Researcher: The target is the transcriptional repressor NrdR from Actinomycetes: MLCPSCSSDSSRVVDSRTVEQGVSIRRRRECSQCHTRFTTIERSVLLVTKRNGVTEEFSRDKVIKGVRRACQGREVSDDALKRLAHEVEQSIRVQHGSQVQANQIGLAILDPLRKLDEVAYLRFASVYKSFNCAEDFEQEIESLRAHRAHRALQNAAEQVAPPQDVQDEQNAESN

The starting design is a 65-residue minibinder: ESELVRLLRALQRAIRDAPDLIDVVRDFIRFLRRNGGSPELERLLKRLLMADADEAEEIIRRAEQ

Backbone model:
Amino acid sequence: MLCPSCSSDSSRVVDSRTVEQGVSIRRRRECSQCHTRFTTIERSVLLVTKRNGVTEEFSRDKVIKGVRRACQGREVSDDALKRLAHEVEQSIRVQHGSQVQANQIGLAILDPLRKLDEVAYLRFASVYKSFNCAEDFEQEIESLRAHRAHRALQNAAEQVAPPQDVQDEQNAESN
Amino acid sequence: ESELVRLLRALQRAIRDAPDLIDVVRDFIRFLRRNGGSPELERLLKRLLMADADEAEEIIRRAEQ
């Protein structure tokens, strides 16, 4: 591991912690040459098998790029795309381990993307599921309708129910 | 305006900023089924969904002919 300060490849680990629900190891290192302390994050290499059989490393940037085209003309921030790509990677590592087929990545994008933007979701699904006929679109728009109906029922219930966080009552008692 | 052109323009608007995407796509699918389920019309739905602003206008302009 090269020191970021002096490029020495001699360093020692002074602390290690498992982070991200066990997916990563965060290590604090000290350079043996210049004594600079720096942090490294280790995670298993996540390999993606393409349709042509070639394997490559998973890339959050490729997820963002693929989803960004689906978001063309939509008000979706770059930060929202970064959060989506992080959510997708974490879901894959938990559910599939260290190697996945490329189509499993596309499927993992669908739910986060539906929550983010329904137009982008439909665009992405049409490409990733290779829609060829009206029935394919019908399945997806019925799924969106069901999700909207569920959300509307949740919003109506929230308007009737009191807020779950009642900090003012607790503070008044402690007065 | 023909029913196709009205549906294409409604889809164009729904893609930009309307909450009626689901209804517009459903109406397009009903139109396809009434008109024999032409593969060309099914591809047109997908093309317009994926189109940028310039492509969308060209698609609609050709349909108006």

How does it sit?

Modeller: The structures and binding effects here all come from computed models, not measurements. On binder helix 2, L21 lies against target E118, V119 and L122, while I22, V25, R26 and I29 follow the target helix from F137 to R148. Binder helix 3 covers target R123 and F137, and helix 1 reaches the target's R74 loop. The best design so far is our baseline.

Researcher: What does R16Y+L32M do?

Modeller: It is predicted to be damaging. Binder R16, in helix 1, makes a backbone hydrogen bond with target R74, and L32, in helix 2, only grazes target A134. The variant has no reliable placement, so neither mutation can be singled out.

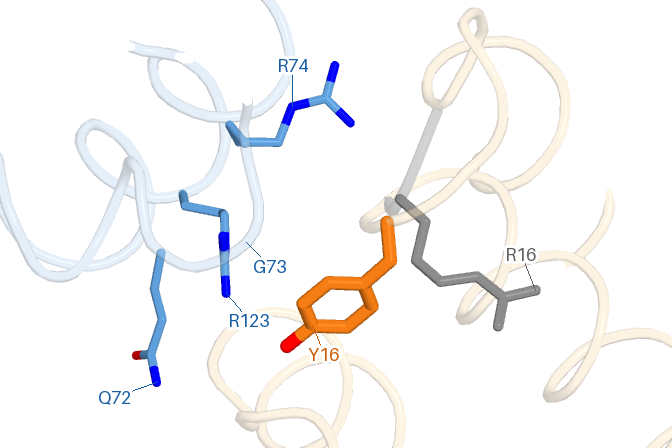
R16Y near target R74 and R123, with the old side chain gray, the new one orange and target residues blue. Dashes in these pictures mark polar contacts in a single prediction; some don't hold up in repeat predictions, and the text doesn't count them.

Researcher: And I15L+P19M?

Modeller: Predicted binding is weaker. In helix 1, L15 keeps the backbone hydrogen bond with target R74 and adds contact with V119, but M19 loses proline's backbone bond to target R148. Proline's rigidity may help shape that binder loop.

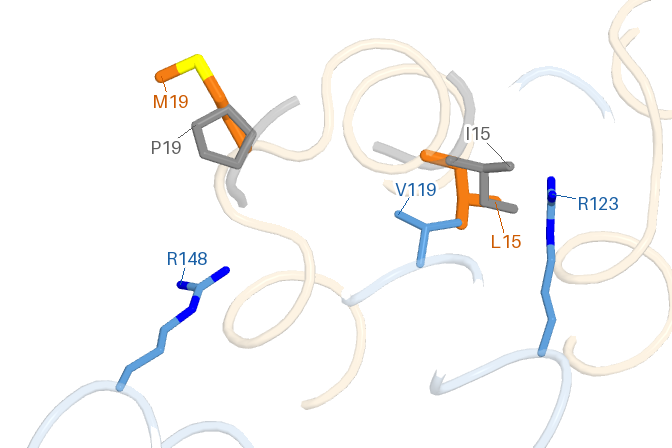
I15L+P19M with target V119, R123 and R148.

Researcher: What about I22Y?

Modeller: Predicted binding is much weaker. Binder I22 nestles among target I141, L144, R145 and R148, and with tyrosine the binder cannot be placed confidently. A long, rigid ring may fit that space poorly.

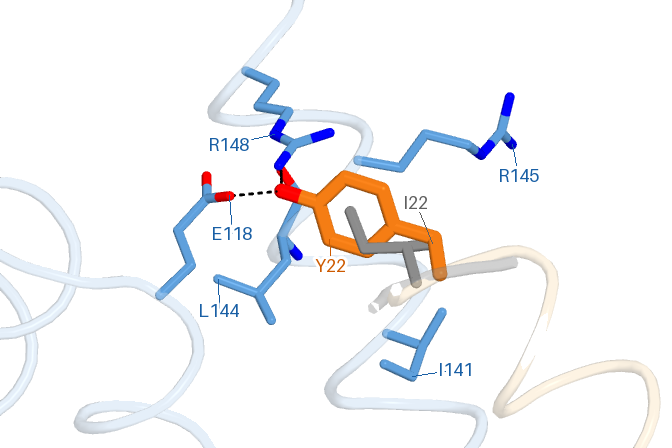
I22Y among target I141, L144, R145 and R148.

Researcher: How does L21F+I29L fare?

Modeller: It is predicted to be advantageous and becomes the baseline. F21 keeps target V119 and L122 but leaves E118, while L29 adds target A134 to F137 and E138. Binder R26 also gains a salt bridge with target E142 and contact with R145. Both new side chains plausibly fit their nonpolar neighbours better, though this design cannot divide the credit.

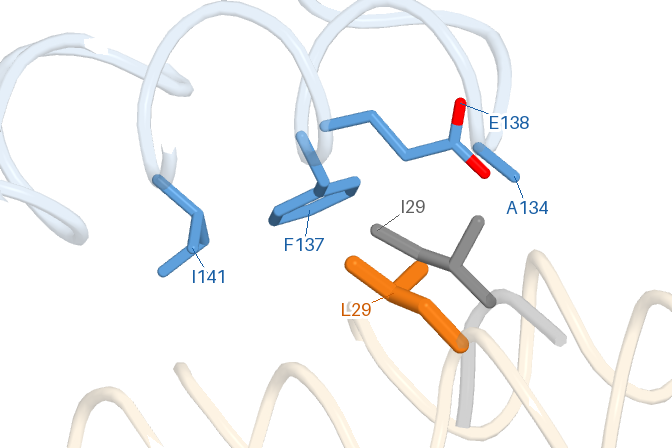
I29L beside target A134, F137 and E138.

Researcher: What happens with D52W?

Modeller: It is predicted to be severely damaging. D52, in a binder loop, only brushes target Q72, and the variant has no dependable pose. So faint a contact does not explain so large a loss.

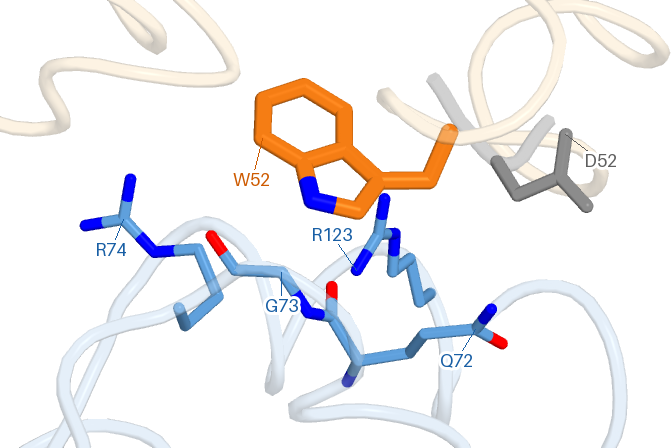
D52W laid onto the earlier design's pose, near target Q72 and R123.

Researcher: And L45F, in helix 3?

Modeller: Predicted binding is stronger, and F45 is carried forward. Both side chains rest on target F137, but a ring may meet that aromatic residue more fully. Elsewhere, binder V25 gains target L122, while I22 loses target I141.

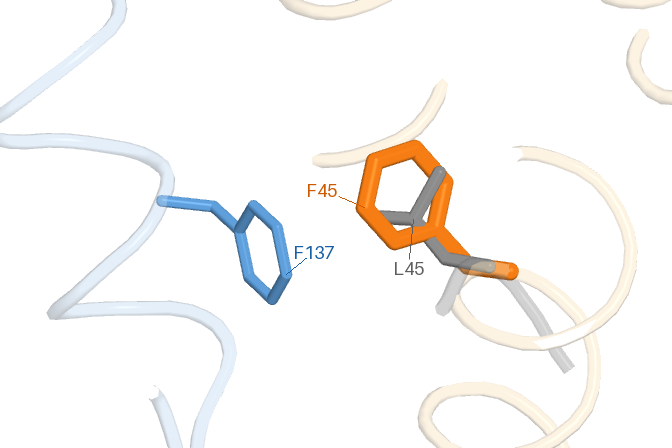
L45F beside target F137.

Researcher: What does R33Y+D52L give?

Modeller: Much weaker predicted binding. Tyrosine cannot form the salt bridge that R33, in helix 2, makes with target E138, and leucine removes the loop's charge near target Q72. The variant's placement is uncertain, and either change could be responsible.

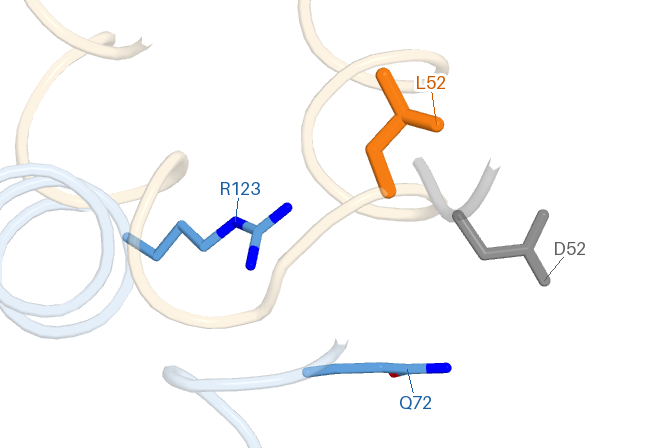
D52L laid onto the earlier design's pose, near target Q72 and R123.

Researcher: How about F45Y?

Modeller: That is predicted to be highly damaging. The ring still meets target F137, though binder R26 loses its salt bridge with target E142. Tyrosine adds only a hydroxyl, so I infer that this spot lacks either room or a hydrogen-bonding partner for it.

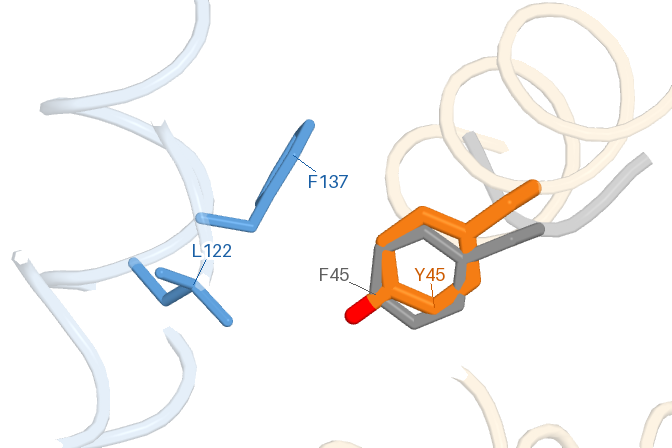
F45Y with target L122 and F137.

Researcher: And I22F+R33S?

Modeller: Predicted binding is far weaker. F22 keeps target L144 and R148 and gains E118 and I141, but leaves R145. S33 gives up the salt bridge with target E138. Binder R26 takes that over and D23 pairs with target R145, yet binder V25 and L49 both lose target L122, and E42 loses its packing against target C133. The ring may push the binder out of register, but its effect is not separated from serine's.

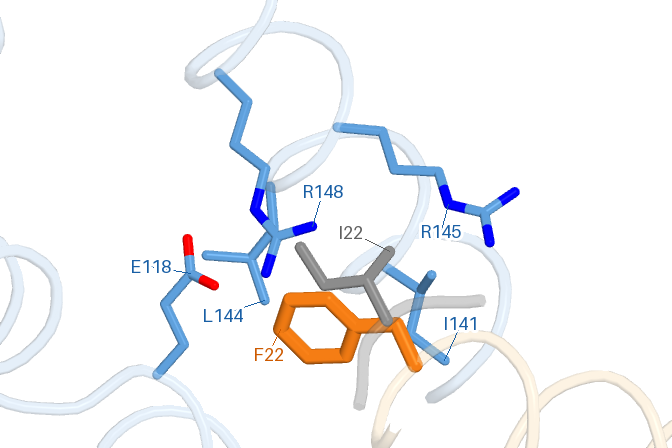
I22F among target E118, I141, L144 and R148.

Researcher: What about I22Y+F45V?

Modeller: The pair is predicted to be very damaging, with no trustworthy pose. Tyrosine beside target L144, R145 and R148 is already unfavorable alone in the starting design, and valine may be too short to replace the ring against target F137.

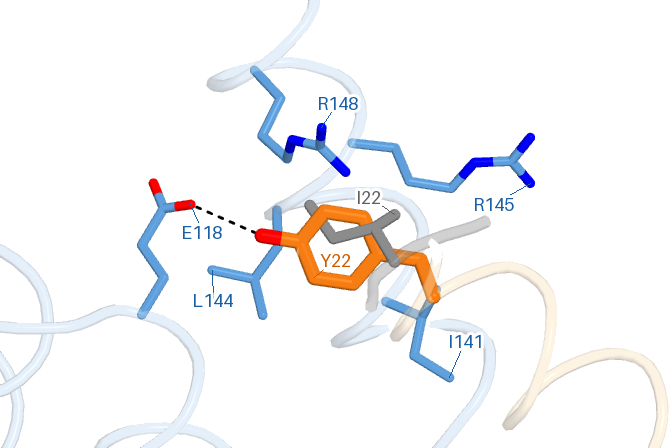
I22Y near target L144, R145 and R148.

Researcher: What does the reversal F21L do?

Modeller: It makes predicted binding much weaker. Leucine touches target E118 and V119 in place of V119 and L122, and binder V25 loses L122 as well. This isolates position 21: in this baseline the phenylalanine matters, probably because it covers the hydrophobic patch around target L122.

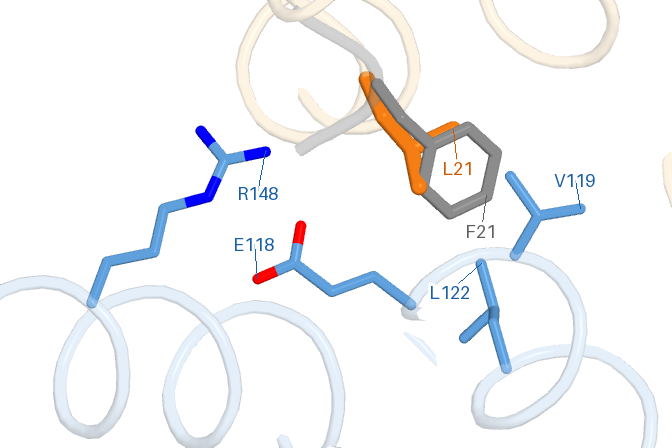
F21L beside target E118, V119 and L122.

Researcher: And I15Y+F21N?

Modeller: Predicted binding is far weaker, and no clear pose emerges. Asparagine puts a small polar amide where F21 covers target V119 and L122, which probably suits them poorly. Tyrosine adds bulk where binder I15 makes its backbone bond with target R74, and may contribute too.

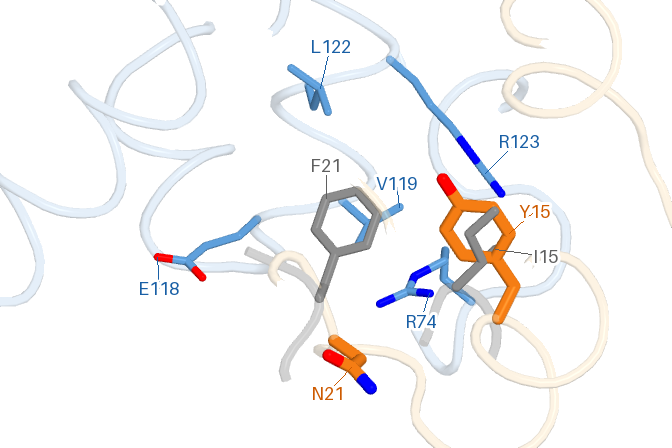
I15Y+F21N with target R74, V119 and L122.

Researcher: How does L29A+L48V come out?

Modeller: It is predicted to be damaging. A29 retains target E138 but no longer reaches A134 or F137, while position 48, in helix 3, has no consistent target contact either way. Binder I22 regains target I141 and D23 pairs with target R145, apparently without compensating. Lost packing at 29 is a plausible cause, though V48 could affect the binder's own fold.

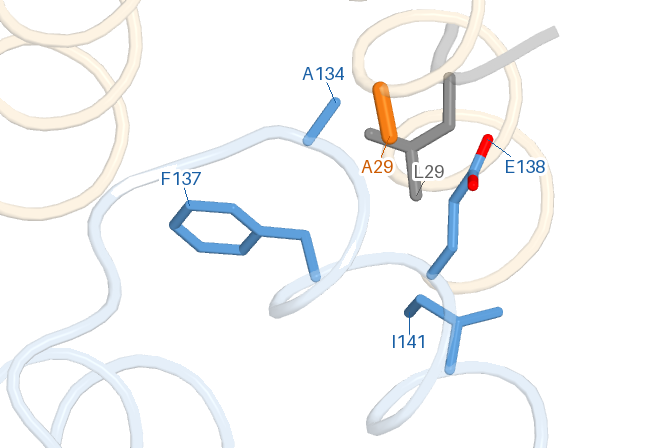
L29A beside target A134, F137 and E138.

Researcher: What happens with I22F+L49R?

Modeller: Predicted binding is much weaker, with no convincing pose. Binder L49, in helix 3, lies on target L122, R123 and F137 and makes a backbone bond with R123. Arginine would bring positive charge into that largely nonpolar site beside another arginine, while F22 may crowd target L144, R145 and R148.

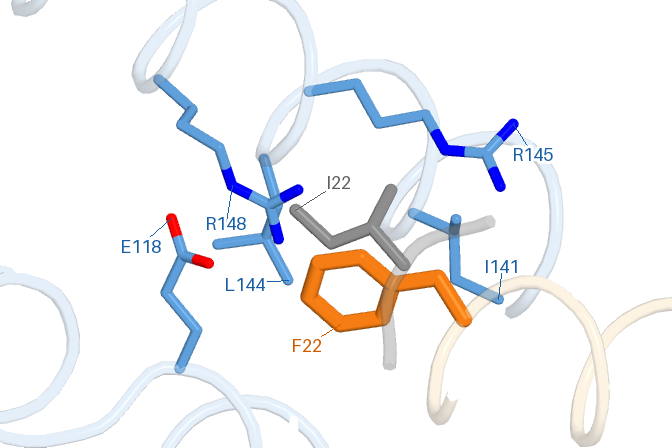
I22F near target L144, R145 and R148.

Researcher: What about I15M+R16E?

Modeller: This pair leaves predicted binding weaker. M15 keeps the backbone bond with target R74 and adds V119, but E16 loses its own bond and only skims R74. Binder I22 gains target I141, while L49 loses target F137. Placing an acid near a target arginine does not guarantee a salt bridge.

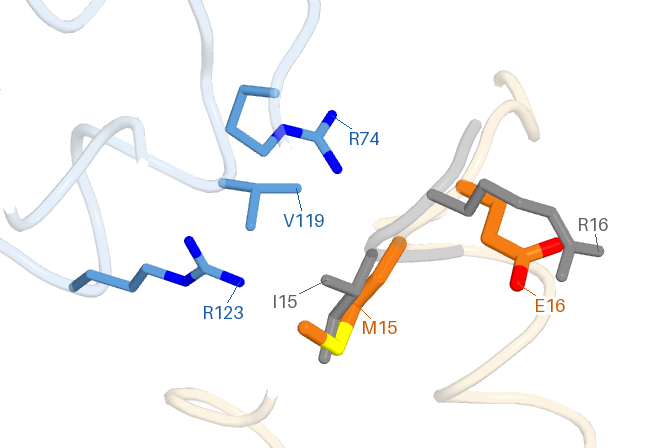
I15M+R16E with target R74, V119 and R123.

Researcher: And I22L+E42F?

Modeller: The combination is predicted to be advantageous and becomes the baseline. L22 keeps target L144, R145 and R148 and recovers I141. In helix 3, E42 touches target C133 and hydrogen-bonds to the backbone of A134; F42 trades that bond for broader packing over target N132, C133, A134 and F137. Binder D23 gains a salt bridge with target R145, while R26 loses target I141 and E142. Better nonpolar coverage may explain the gain, but neither mutation is isolated.

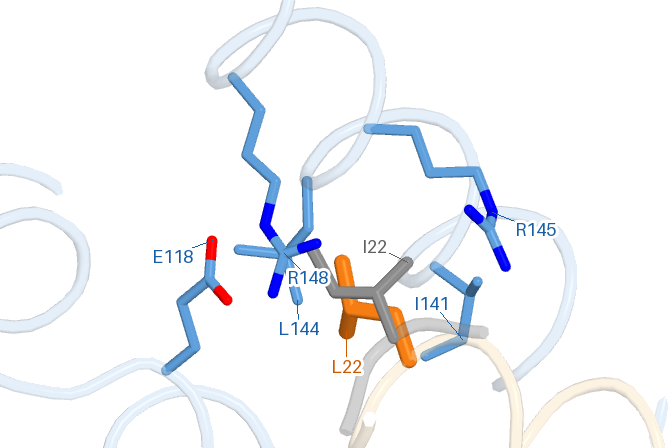
I22L among target I141, L144, R145 and R148.

Researcher: What does F21L+F45R do?

Modeller: It is predicted to be severely damaging, and the binder's placement becomes unreliable. It removes the rings facing target V119, L122 and F137. F21L is already costly alone, and arginine probably adds the penalty of burying a charge against F137.

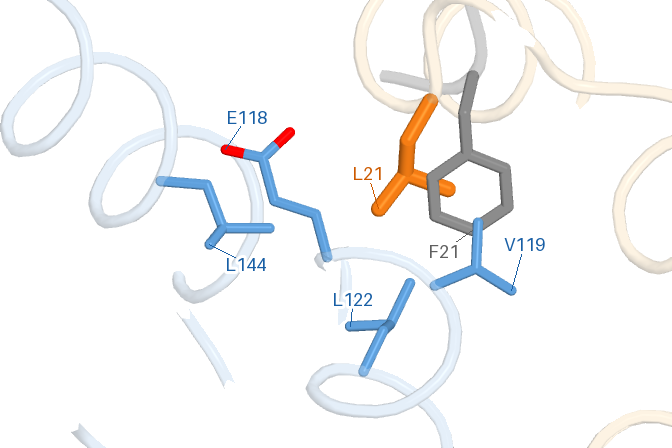
F21L near target V119, L122 and L144.

Researcher: Which design is best overall?

Modeller: The one carrying L21F+I22L+I29L+E42F+L45F. Its predicted binding is much stronger than the starting design's, and its interface is modelled with confidence.

Its sequence is: ESELVRLLRALQRAIRDAPDFLDVVRDFLRFLRRNGGSPELFRLFKRLLMADADEAEEIIRRAEQ

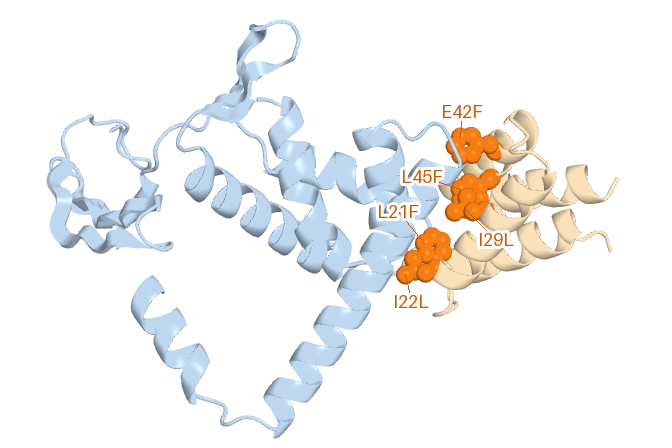
The final complex, with the target pale blue, the binder pale orange and side chains that differ from the start as orange spheres.

Researcher: What does this target want from a binder?

Modeller: The predictions favor a closely fitted hydrophobic face on binder helices 2 and 3. Phenylalanine at 21, against target V119 and L122, and at 45, against target F137, have the clearest support. Leucine at 22, along target I141 to R148, and L29 and F42, around target A134 and F137, are favored as members of paired mutations. The best design also keeps L49 on target L122, R123 and F137. Around that face, it has salt bridges from binder D23 and R33 to target R145 and E138, and backbone bonds to target R74 and R123.

The predictions disfavor aromatic rings at 22, smaller side chains at 21, tyrosine at 45 and tryptophan at 52. With less certainty, because the mutations come in pairs, they also argue against arginine at 45 or 49, trimming 29 or 45, and replacing R16, P19 or R33.